A valine in a proline-rich loop marks this site on maleylacetoacetate isomerase-like isoform X1 from Haliotis, the target, whose sequence here may be just one domain. Beside the loop lie a short helical stretch and a second loop bearing neighboring aspartates. The binder is a helical miniprotein of 94 residues.

Target: MSKEMILYGCSRSSCTWRVKIALAIKGIQYEDVAVTDESMTGYGFQQNWPAFLKASPLQQVPALVHGEWSFIQSIAIMEYLDEIQPDPPLMPVAPVLRAKTRALAETVVSAVQPFQAHNETLVSRVGGEEKFKEWAEFWIHKGFAAIEVMLKDTHGKCCIADDVTVADLCLVPQYDNAVNRYNIDVNQYPTMSKIAEHCLKLEPFSSTRPPVA

Starting binder: MPTLEELLETEGMTIEEAIARADELAEEVANDPSLTDEEKYEALSARYEEYKAFLAENPDLVLKNVKAINSGYYRRLYRNYMRYRRRYLAARAR

Here is the predicted structure of the unmutated complex.
């Protein structure tokens, strides 16, 4: 069905990881192109940059190219993949569960991840590295506390019963980043922690998991 | 083939039992050698649309039974519907 599928990403990007898990679940083959990575330096990185800029006007990862079309924003990418290859699905069927799935995913994507992504502009605007760490931790804890409450209504082994959805695809990389980058004490969030640890044992998550630096 | 709502009207039937029965009936349709691909598509699409409408109209039931509703059982109906929908659309494009 799909012909050329290219993912522009970074091995340490939680947002890129979301899409890698989706591609693994769907069994979709793709070219994995690293454009922002601590291990990537010199000439090879520069050669990929023009194609990346064409695909990603925000100059952010991930960016997906499928044939002649390009897509940015990880939820939009995952929804596209779910629409072109619906089985196995990444969303539940019932509208109320679909809404709760989206709410969990969007809490990560719009209320947590952007505020803890380390970048020069944000660090400067909040007042330096120490202030940035305090800022990032505040938003991580605020979002995780909300997610813990929201999970009460729907959770099982995963965010929505026992099946992986886009909610898990967004939550698990954020959880892993919070633990490994910010040393967040996740014992405060027992439901989320149990879900994330369960998902990390599943092949699509474990096979795509970034190496711990 | 009874709808999920009709199965739930059966005395003594739990939501889990009704979903399991609905999935069994969908598999029976998919495996029925006397039905054409078009007949399988029509039967499965009708049932799938009725499941979606029932779930949309009953959010309290869904939220009280998230595991049963979002179980793997109705996924067999979904997979069969999608299989025969694809075959049906391909046949009409010729």
């Amino acid at each position: 069905m799909s012909k050329e599928m290219i993912l522009y990403g970074c091995s340490r990007s939680s947002c890129t990881w979301r899409v890698k898990i989706a591609l693994a679940i769907k069994g979709i083959q793709y070219e994995d192109v690293a454009v922002t990575d601590e291990s990537m330096t010199g000439y090879g990185f520069q050669q990929n940059w023009p194609a990346f800029l064409k695909a990603s006007p925000l100059q952010q990862v991930p960016a997906l190219v499928h044939g002649e079309w390009s897509f940015i924003q990880s939820i939009a990418i995952m929804e596209y993949l779910d629409e072109i290859q619906p089985d196995p699905p990444l969303m539940p069927v019932a509208p109320v569960l679909r809404a709760k799935t989206r709410a969990l995913a969007e809490t990560v994507v719009s209320a947590v991840q952007p505020f803890q992504a380390h970048n020069e502009t944000l660090v400067s605007r909040v007042g330096g590295e120490e202030k940035f760490k305090e800022w990032a931790e505040f938003w991580i804890h605020k979002g995780f506390a909300a997610i813990e409450v929201m999970l009460k209504d729907t959770h099982g082994k995963c965010c929505i019963a026992d099946d992986v959805t886009v909610a898990d695809l967004c939550l698990v990389p954020q959880y892993d980043n919070a633990v490994n980058r910010y040393n967040i004490d996740v014992n405060q969030y027992p439901t989320m922690s149990k879900i994330a640890e369960h998902c990390l044992k599943l092949e699509p998550f474990s096979s795509t998991r970034p190496p711990v630096a | 083939m009874p709808t999920l709502e009709e199965l739930l009207e059966t005395e003594g039937m739990t939501i889990e039992e009704a979903i399991a029965r609905a999935d069994e009936l969908a598999e029976e349709v998919a495996n029925d050698p006397s039905l054409t691909d078009e007949e399988k598509y029509e039967a499965l699409s009708a049932r799938y649309e009725e499941y979606k409408a029932f779930l949309a109209e009953n959010p309290d039931l869904v939220l009280k039974n998230v595991k049963a509703i979002n179980s793997g059982y109705y996924r067999r109906l979904y997979r069969n519907y999608m299989r025969y929908r694809r075959r049906y659309l391909a046949a009409r494009a010729r």

All structures and binding effects here are computed, so they are presumably fair guesses, but none is a measurement.

That valine is the target's Val93, initially touched by binder Lys52, Leu55 and Tyr74. Substitutions always refer to the binder. Each step builds on the current lead, the best design so far, beginning with the starting sequence.

## Step 1: positions 56, 66 and 70

A56D+V66P+N70D versus the current lead: predicted far worse. Binder Ala56 originally rests on target Pro95 and Val66 on Leu97 and Thr154, while Asn70 grazes the area around Asp163. The variant has no reliable placement. Proline may disrupt helix 5, or charge may not suit the Pro95 contact, but the effects cannot be separated.

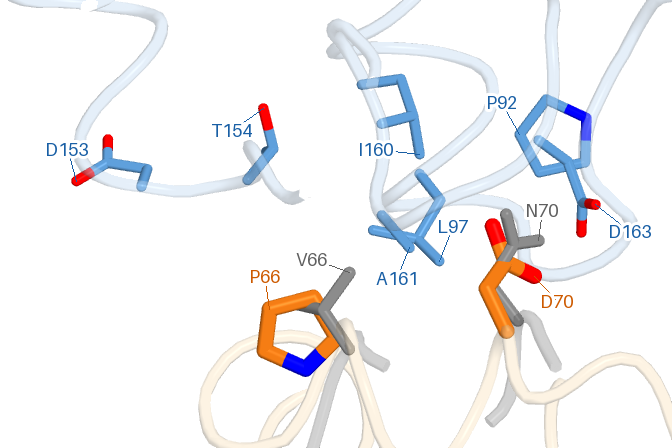
N70D and V66P near target Leu97, Thr154 and Asp163, with old side chains gray, new ones orange and target residues blue. Each close-up shows one of several predicted models, with close polar atoms joined by dashes; only those that persist from model to model count as bonds in the text.

## Step 2: positions 52 and 63

K52V+L63R is expected to weaken binding greatly, and no dependable complex emerges. In the lead, binder Lys52 lies against target Val93, and Leu63 against Val96 and Lys100. Arginine plausibly spoils a greasy contact while bringing positive charge near Lys100, though valine may contribute.

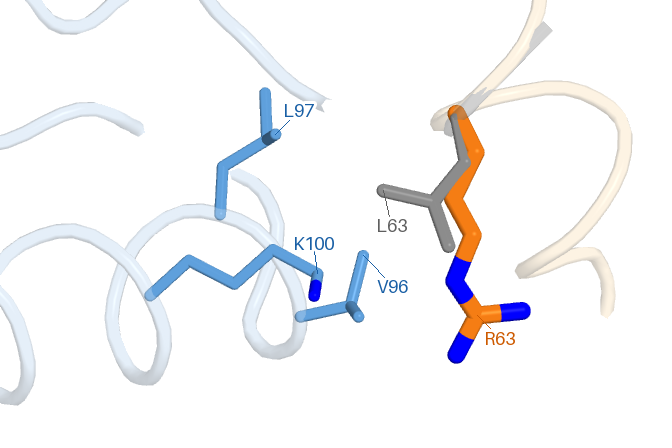
L63R, overlaid on the earlier pose, beside target Val96, Leu97 and Lys100.

## Step 3: positions 55 and 68

L55T+A68K strengthens predicted binding and becomes the current lead. Binder Thr55 keeps leucine's contact with target Ala94 but releases Val93, which binder Tyr51 now meets. Position 68 has no lasting target contact either way.

Binder Val62 leaves Ala94, while Ser71 gains hydrogen bonds to the target's Asp162 backbone and to Asp163. A smaller residue at 55 may let the binder settle differently, although neither substitution is tested alone.

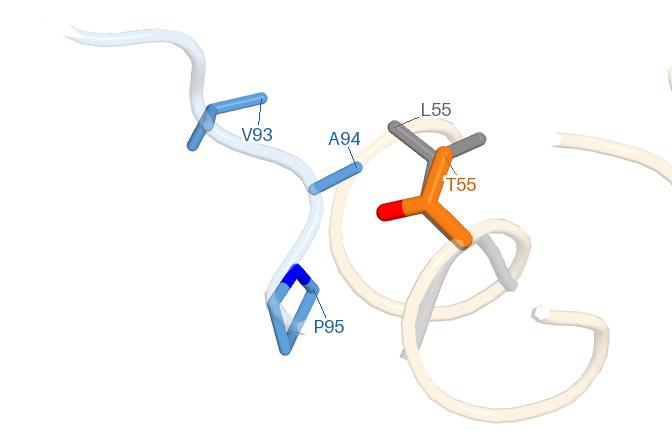
L55T beside target Val93, Ala94 and Pro95.

## Step 4: positions 63 and 78

L63D+Y78W versus the current lead: predicted far worse, with no trustworthy pose. Binder Leu63 had covered target Val96 and Lys100, while Tyr78 had hydrogen-bonded to the Pro86 backbone and touched Pro89. Tryptophan may be too bulky here. Both charges have now fared badly at 63, suggesting a need for nonpolar packing, though each came with another substitution.

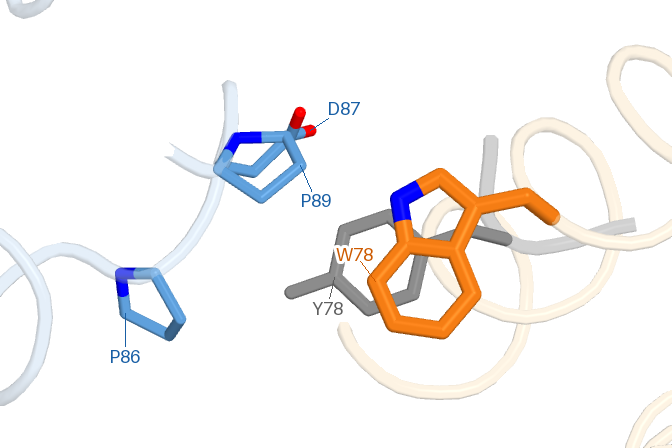
Y78W, overlaid on the earlier pose, near target Pro86, Asp87 and Pro89.

## Step 5: positions 52, 74 and 78

K52A+Y74G+Y78T is expected to improve binding, and all three are carried forward. Binder positions 52 and 74 both packed on target Val93; now Ala52 only brushes it and Gly74 makes no stable contact. Thr78 gives up the tyrosine's hydrogen bond and lightly touches Pro89 and Val93.

In exchange, binder Tyr48 reaches Val93, Val62 regains Ala94, and Arg79 forms a salt bridge with target Asp87. Removing bulk probably lets other side chains fit against the loop.

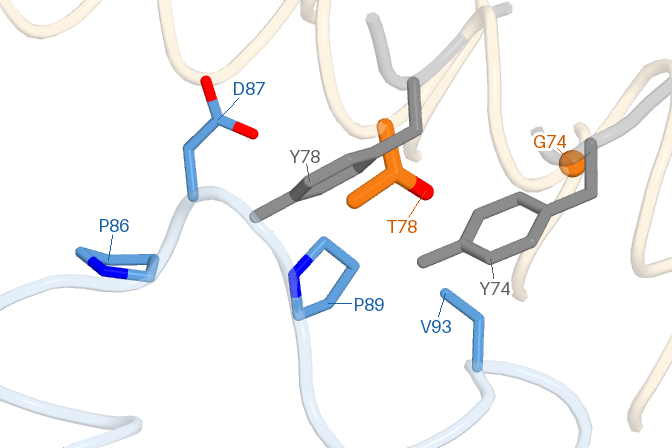
Y78T and Y74G near target Pro86, Asp87, Pro89 and Val93.

## Step 6: positions 67, 70 and 71

K67P+N70A+S71W sharply weakens predicted binding, leaving the placement uncertain. In the lead, binder Lys67 contacts target Ala161 and Asp162, Asn70 contacts Leu97, and Ser71 supplies its hydrogen bonds. Proline could distort helix 5, and tryptophan is unlikely to fit where a small hydroxyl sat.

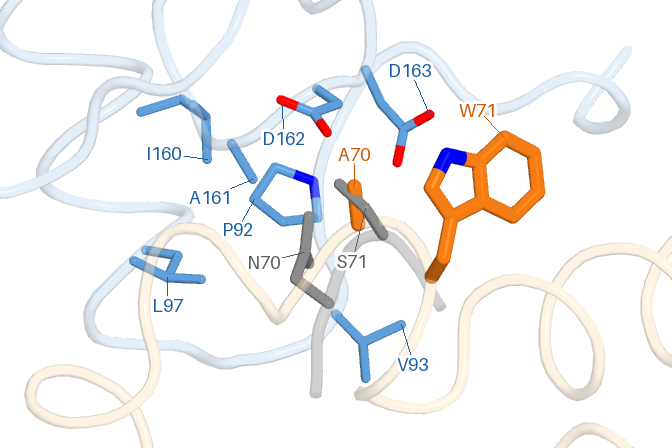
S71W and N70A near target Leu97, Asp162 and Asp163.

## Step 7: positions 71 and 82

S71A+M82T versus the current lead: predicted far worse. Binder Ala71 cannot make serine's hydrogen bonds and scarcely reaches target Asp163. Thr82 retains methionine's contacts with Pro86 and Asp87. Binder Val66 picks up Thr154 as Lys67 loses Asp162. The missing hydroxyl is the most visible explanation, but M82T may also cost something.

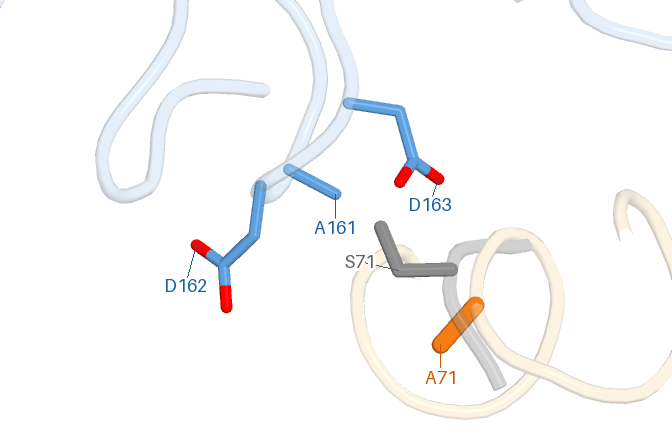
S71A beside target Ala161, Asp162 and Asp163.

## Step 8: positions 25, 54 and 65

L25W+F54W+N65K is expected to weaken binding substantially. None of these binder positions consistently touches the target, before or after. Binder Lys67 loses target Asp162, yet Val66 gains Thr154, Arg83 pairs with Asp87, and Arg86 hydrogen-bonds to Gln85. The contacts do not explain the decline; the tryptophans may strain the binder's own fold.

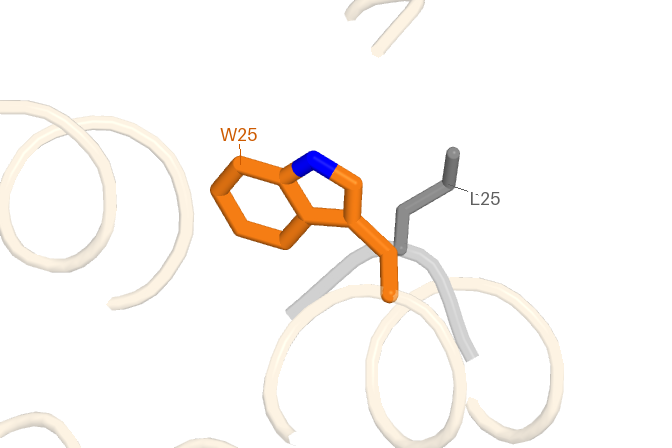
L25W, with the old binder overlaid on the new pose and no target residue close enough to draw.

## Step 9: positions 55 and 70

T55R+N70R greatly weakens predicted binding and yields no convincing complex. Binder Thr55 had rested on target Ala94, and Asn70 on Leu97. Long, charged arginines probably crowd these close nonpolar contacts, despite the aspartates near position 70.

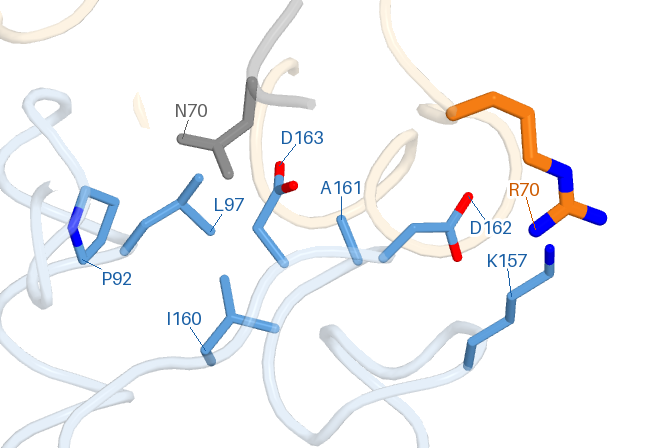
N70R, overlaid on the earlier pose, near target Leu97, Asp162 and Asp163.

## Step 10: positions 41 and 82

Y41F+M82T versus the current lead: predicted far worse. Binder position 41 has no steady contact with either ring. Thr82 keeps target Pro86 but loses methionine's contact with Asp87, and binder Lys67 again loses Asp162. These changes seem small for such a drop, although M82T's recurrence suggests that methionine's reach is useful.

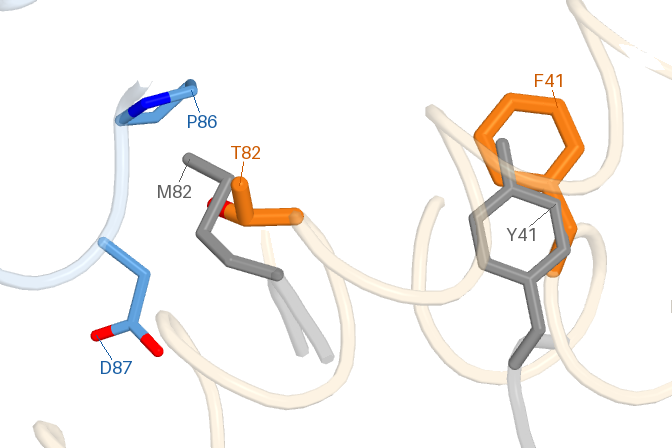
M82T and Y41F, with target Pro86 and Asp87.

## Step 11: positions 52 and 79

A52D+R79Q is expected to weaken binding severely, and no pose is reliable. Binder Arg79 had lain along target Asp87, Pro88 and Pro89, forming a salt bridge to Asp87 that neutral glutamine cannot make. Aspartate also puts charge where Ala52 brushed the nonpolar Val93. Either could account for the loss.

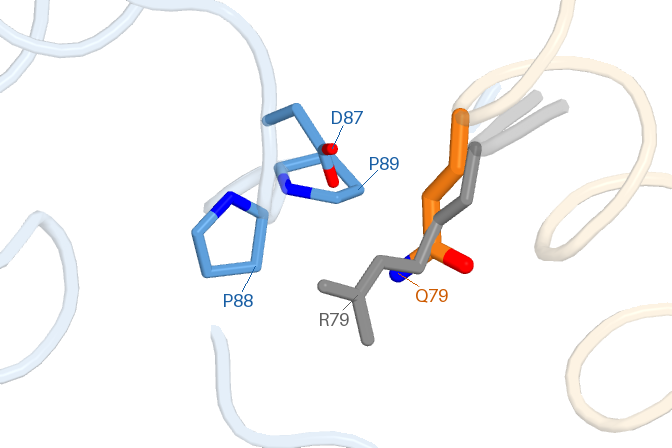
R79Q beside target Asp87, Pro88 and Pro89.

## Step 12: positions 70 and 71

N70S+S71N markedly weakens predicted binding. Binder Ser70 only skims target Leu97, where asparagine had packed, and Asp163. Asn71 touches Asp162 but reproduces neither of serine's hydrogen bonds. Polarity alone seems insufficient at 71, where the hydroxyl's placement probably matters.

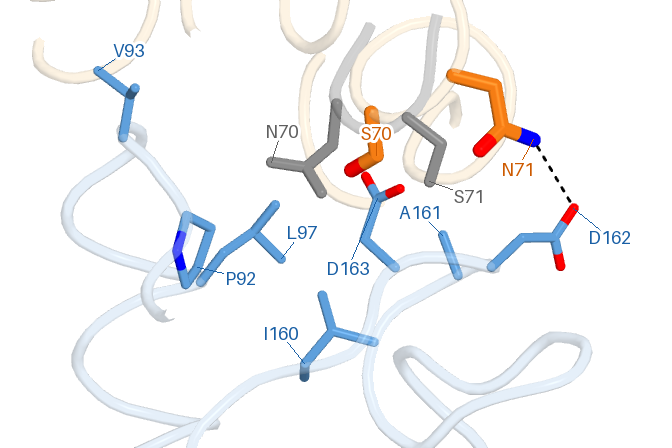
S71N and N70S near target Leu97, Asp162 and Asp163.

## Step 13: positions 51 and 56

Y51F+A56F versus the current lead: predicted far worse, with no credible placement. Binder Tyr51 had packed on target Val93, and Ala56 on Pro95. Phenylalanine preserves the ring at 51 but adds considerable bulk at 56, making crowding against Pro95 the likelier cause.

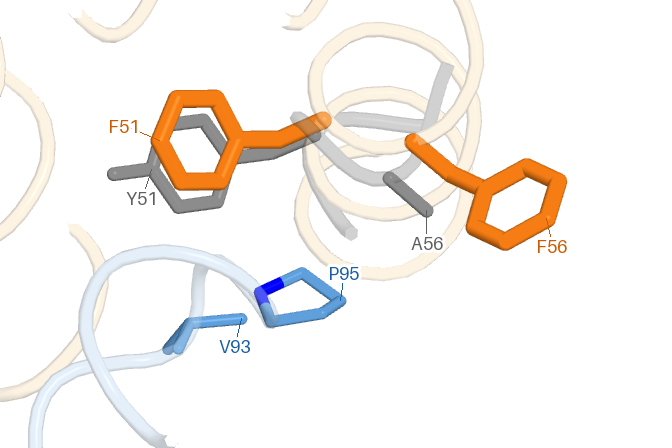
A56F and Y51F, overlaid on the earlier pose, beside target Val93 and Pro95.

## Step 14: positions 67 and 70

K67L+N70D is expected to improve binding, and this pair becomes the current lead. Binder Leu67 keeps target Ala161 and trades lysine's Asp162 contact for Gly156. Asp70 keeps Leu97 and adds Ala161, while binder Val66 gains Thr154 and Thr78 settles on Val93.

Better packing appears to outweigh the like charges of binder Asp70 and target Asp163, though neither substitution can be credited alone. Evidently N70D, also present in step 1, can be accommodated.

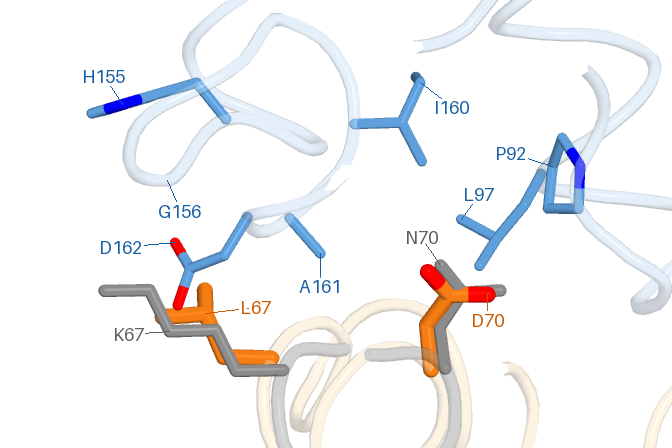
N70D and K67L near target Leu97, Gly156 and Ala161.

## Step 15: positions 71 and 75

S71N+R75K weakens predicted binding by a wide margin. Binder Asn71 again loses both hydrogen bonds and hardly meets target Asp162. Lys75 keeps arginine's contact with Asp163 and adds a salt bridge, while binder Arg79 leaves Pro89. The new charge pair apparently cannot make up for losing serine.

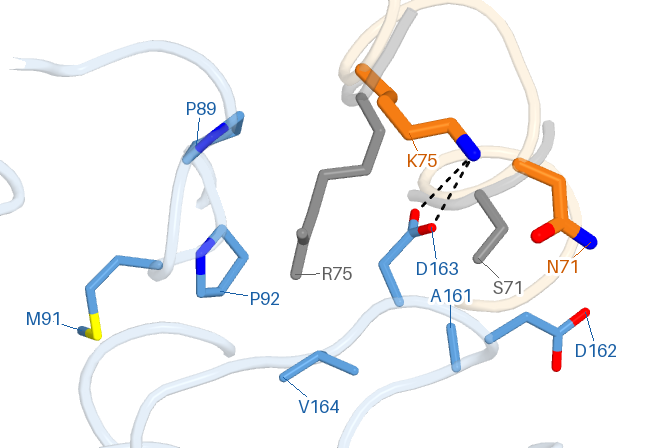
R75K and S71N near target Pro89, Asp162 and Asp163.

## Step 16: positions 51, 71 and 82

Y51F+S71A+M82T versus the current lead: predicted far worse. Binder Phe51 still covers target Val93, but Ala71 forfeits the hydrogen bonds and Thr82 loosens on Pro86. Binder Asp70 loses Ala161, Thr78 moves from Val93 to Pro89, and Arg79 trades packing on Pro89 for Asp87. As in step 7, the changes at 71 and 82 are both plausible causes.

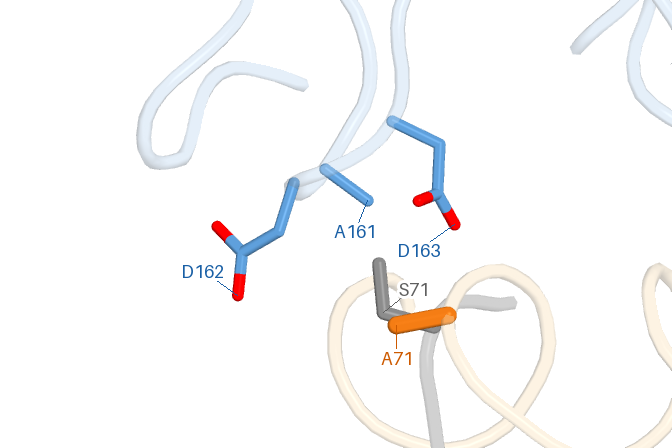
S71A beside target Ala161, Asp162 and Asp163.

## What the target wants

The best design comes from step 14 and carries K52A+L55T+K67L+A68K+N70D+Y74G+Y78T. Its interface is modelled with confidence, and it is predicted to bind far better than the starting design.

Final binder: MPTLEELLETEGMTIEEAIARADELAEEVANDPSLTDEEKYEALSARYEEYAAFTAENPDLVLKNVLKIDSGYGRRLTRNYMRYRRRYLAARAR

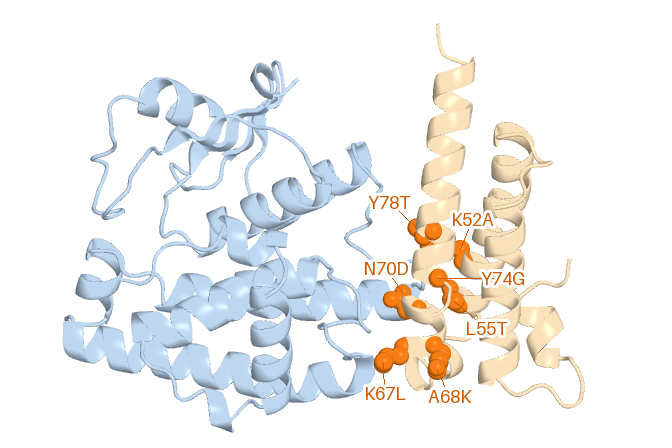
The final complex, with the target pale blue, the binder pale orange and side chains that differ from the start as orange spheres.

Every step combined substitutions, so preferences at single positions are inferences. The predictions favor nonpolar cover for the target's Val93 to Leu97 stretch. Binder Tyr48 and Tyr51 meet Val93, with small residues at 52, 74 and 78 apparently making room. Compact Thr55 and Ala56 fit Ala94 and Pro95, and Pro59, Val62, Leu63 and Val66 cover Val96 and Leu97. Binder Leu67 and Asp70 extend the packing to target Ala161.

Among polar contacts, the predictions favor serine at binder position 71, hydrogen-bonded to target Asp162 and Asp163, since every variant replacing it does far worse. Binder Arg75 lies against Asp163, Arg79 and Arg86 pair with Asp87, and Met82 rests on Pro86.

They disfavor charge at 56 or 63, bulk at 55, 56 or 78, arginine at 70, threonine at 82, proline in helix 5, and losing the positive charge at 79.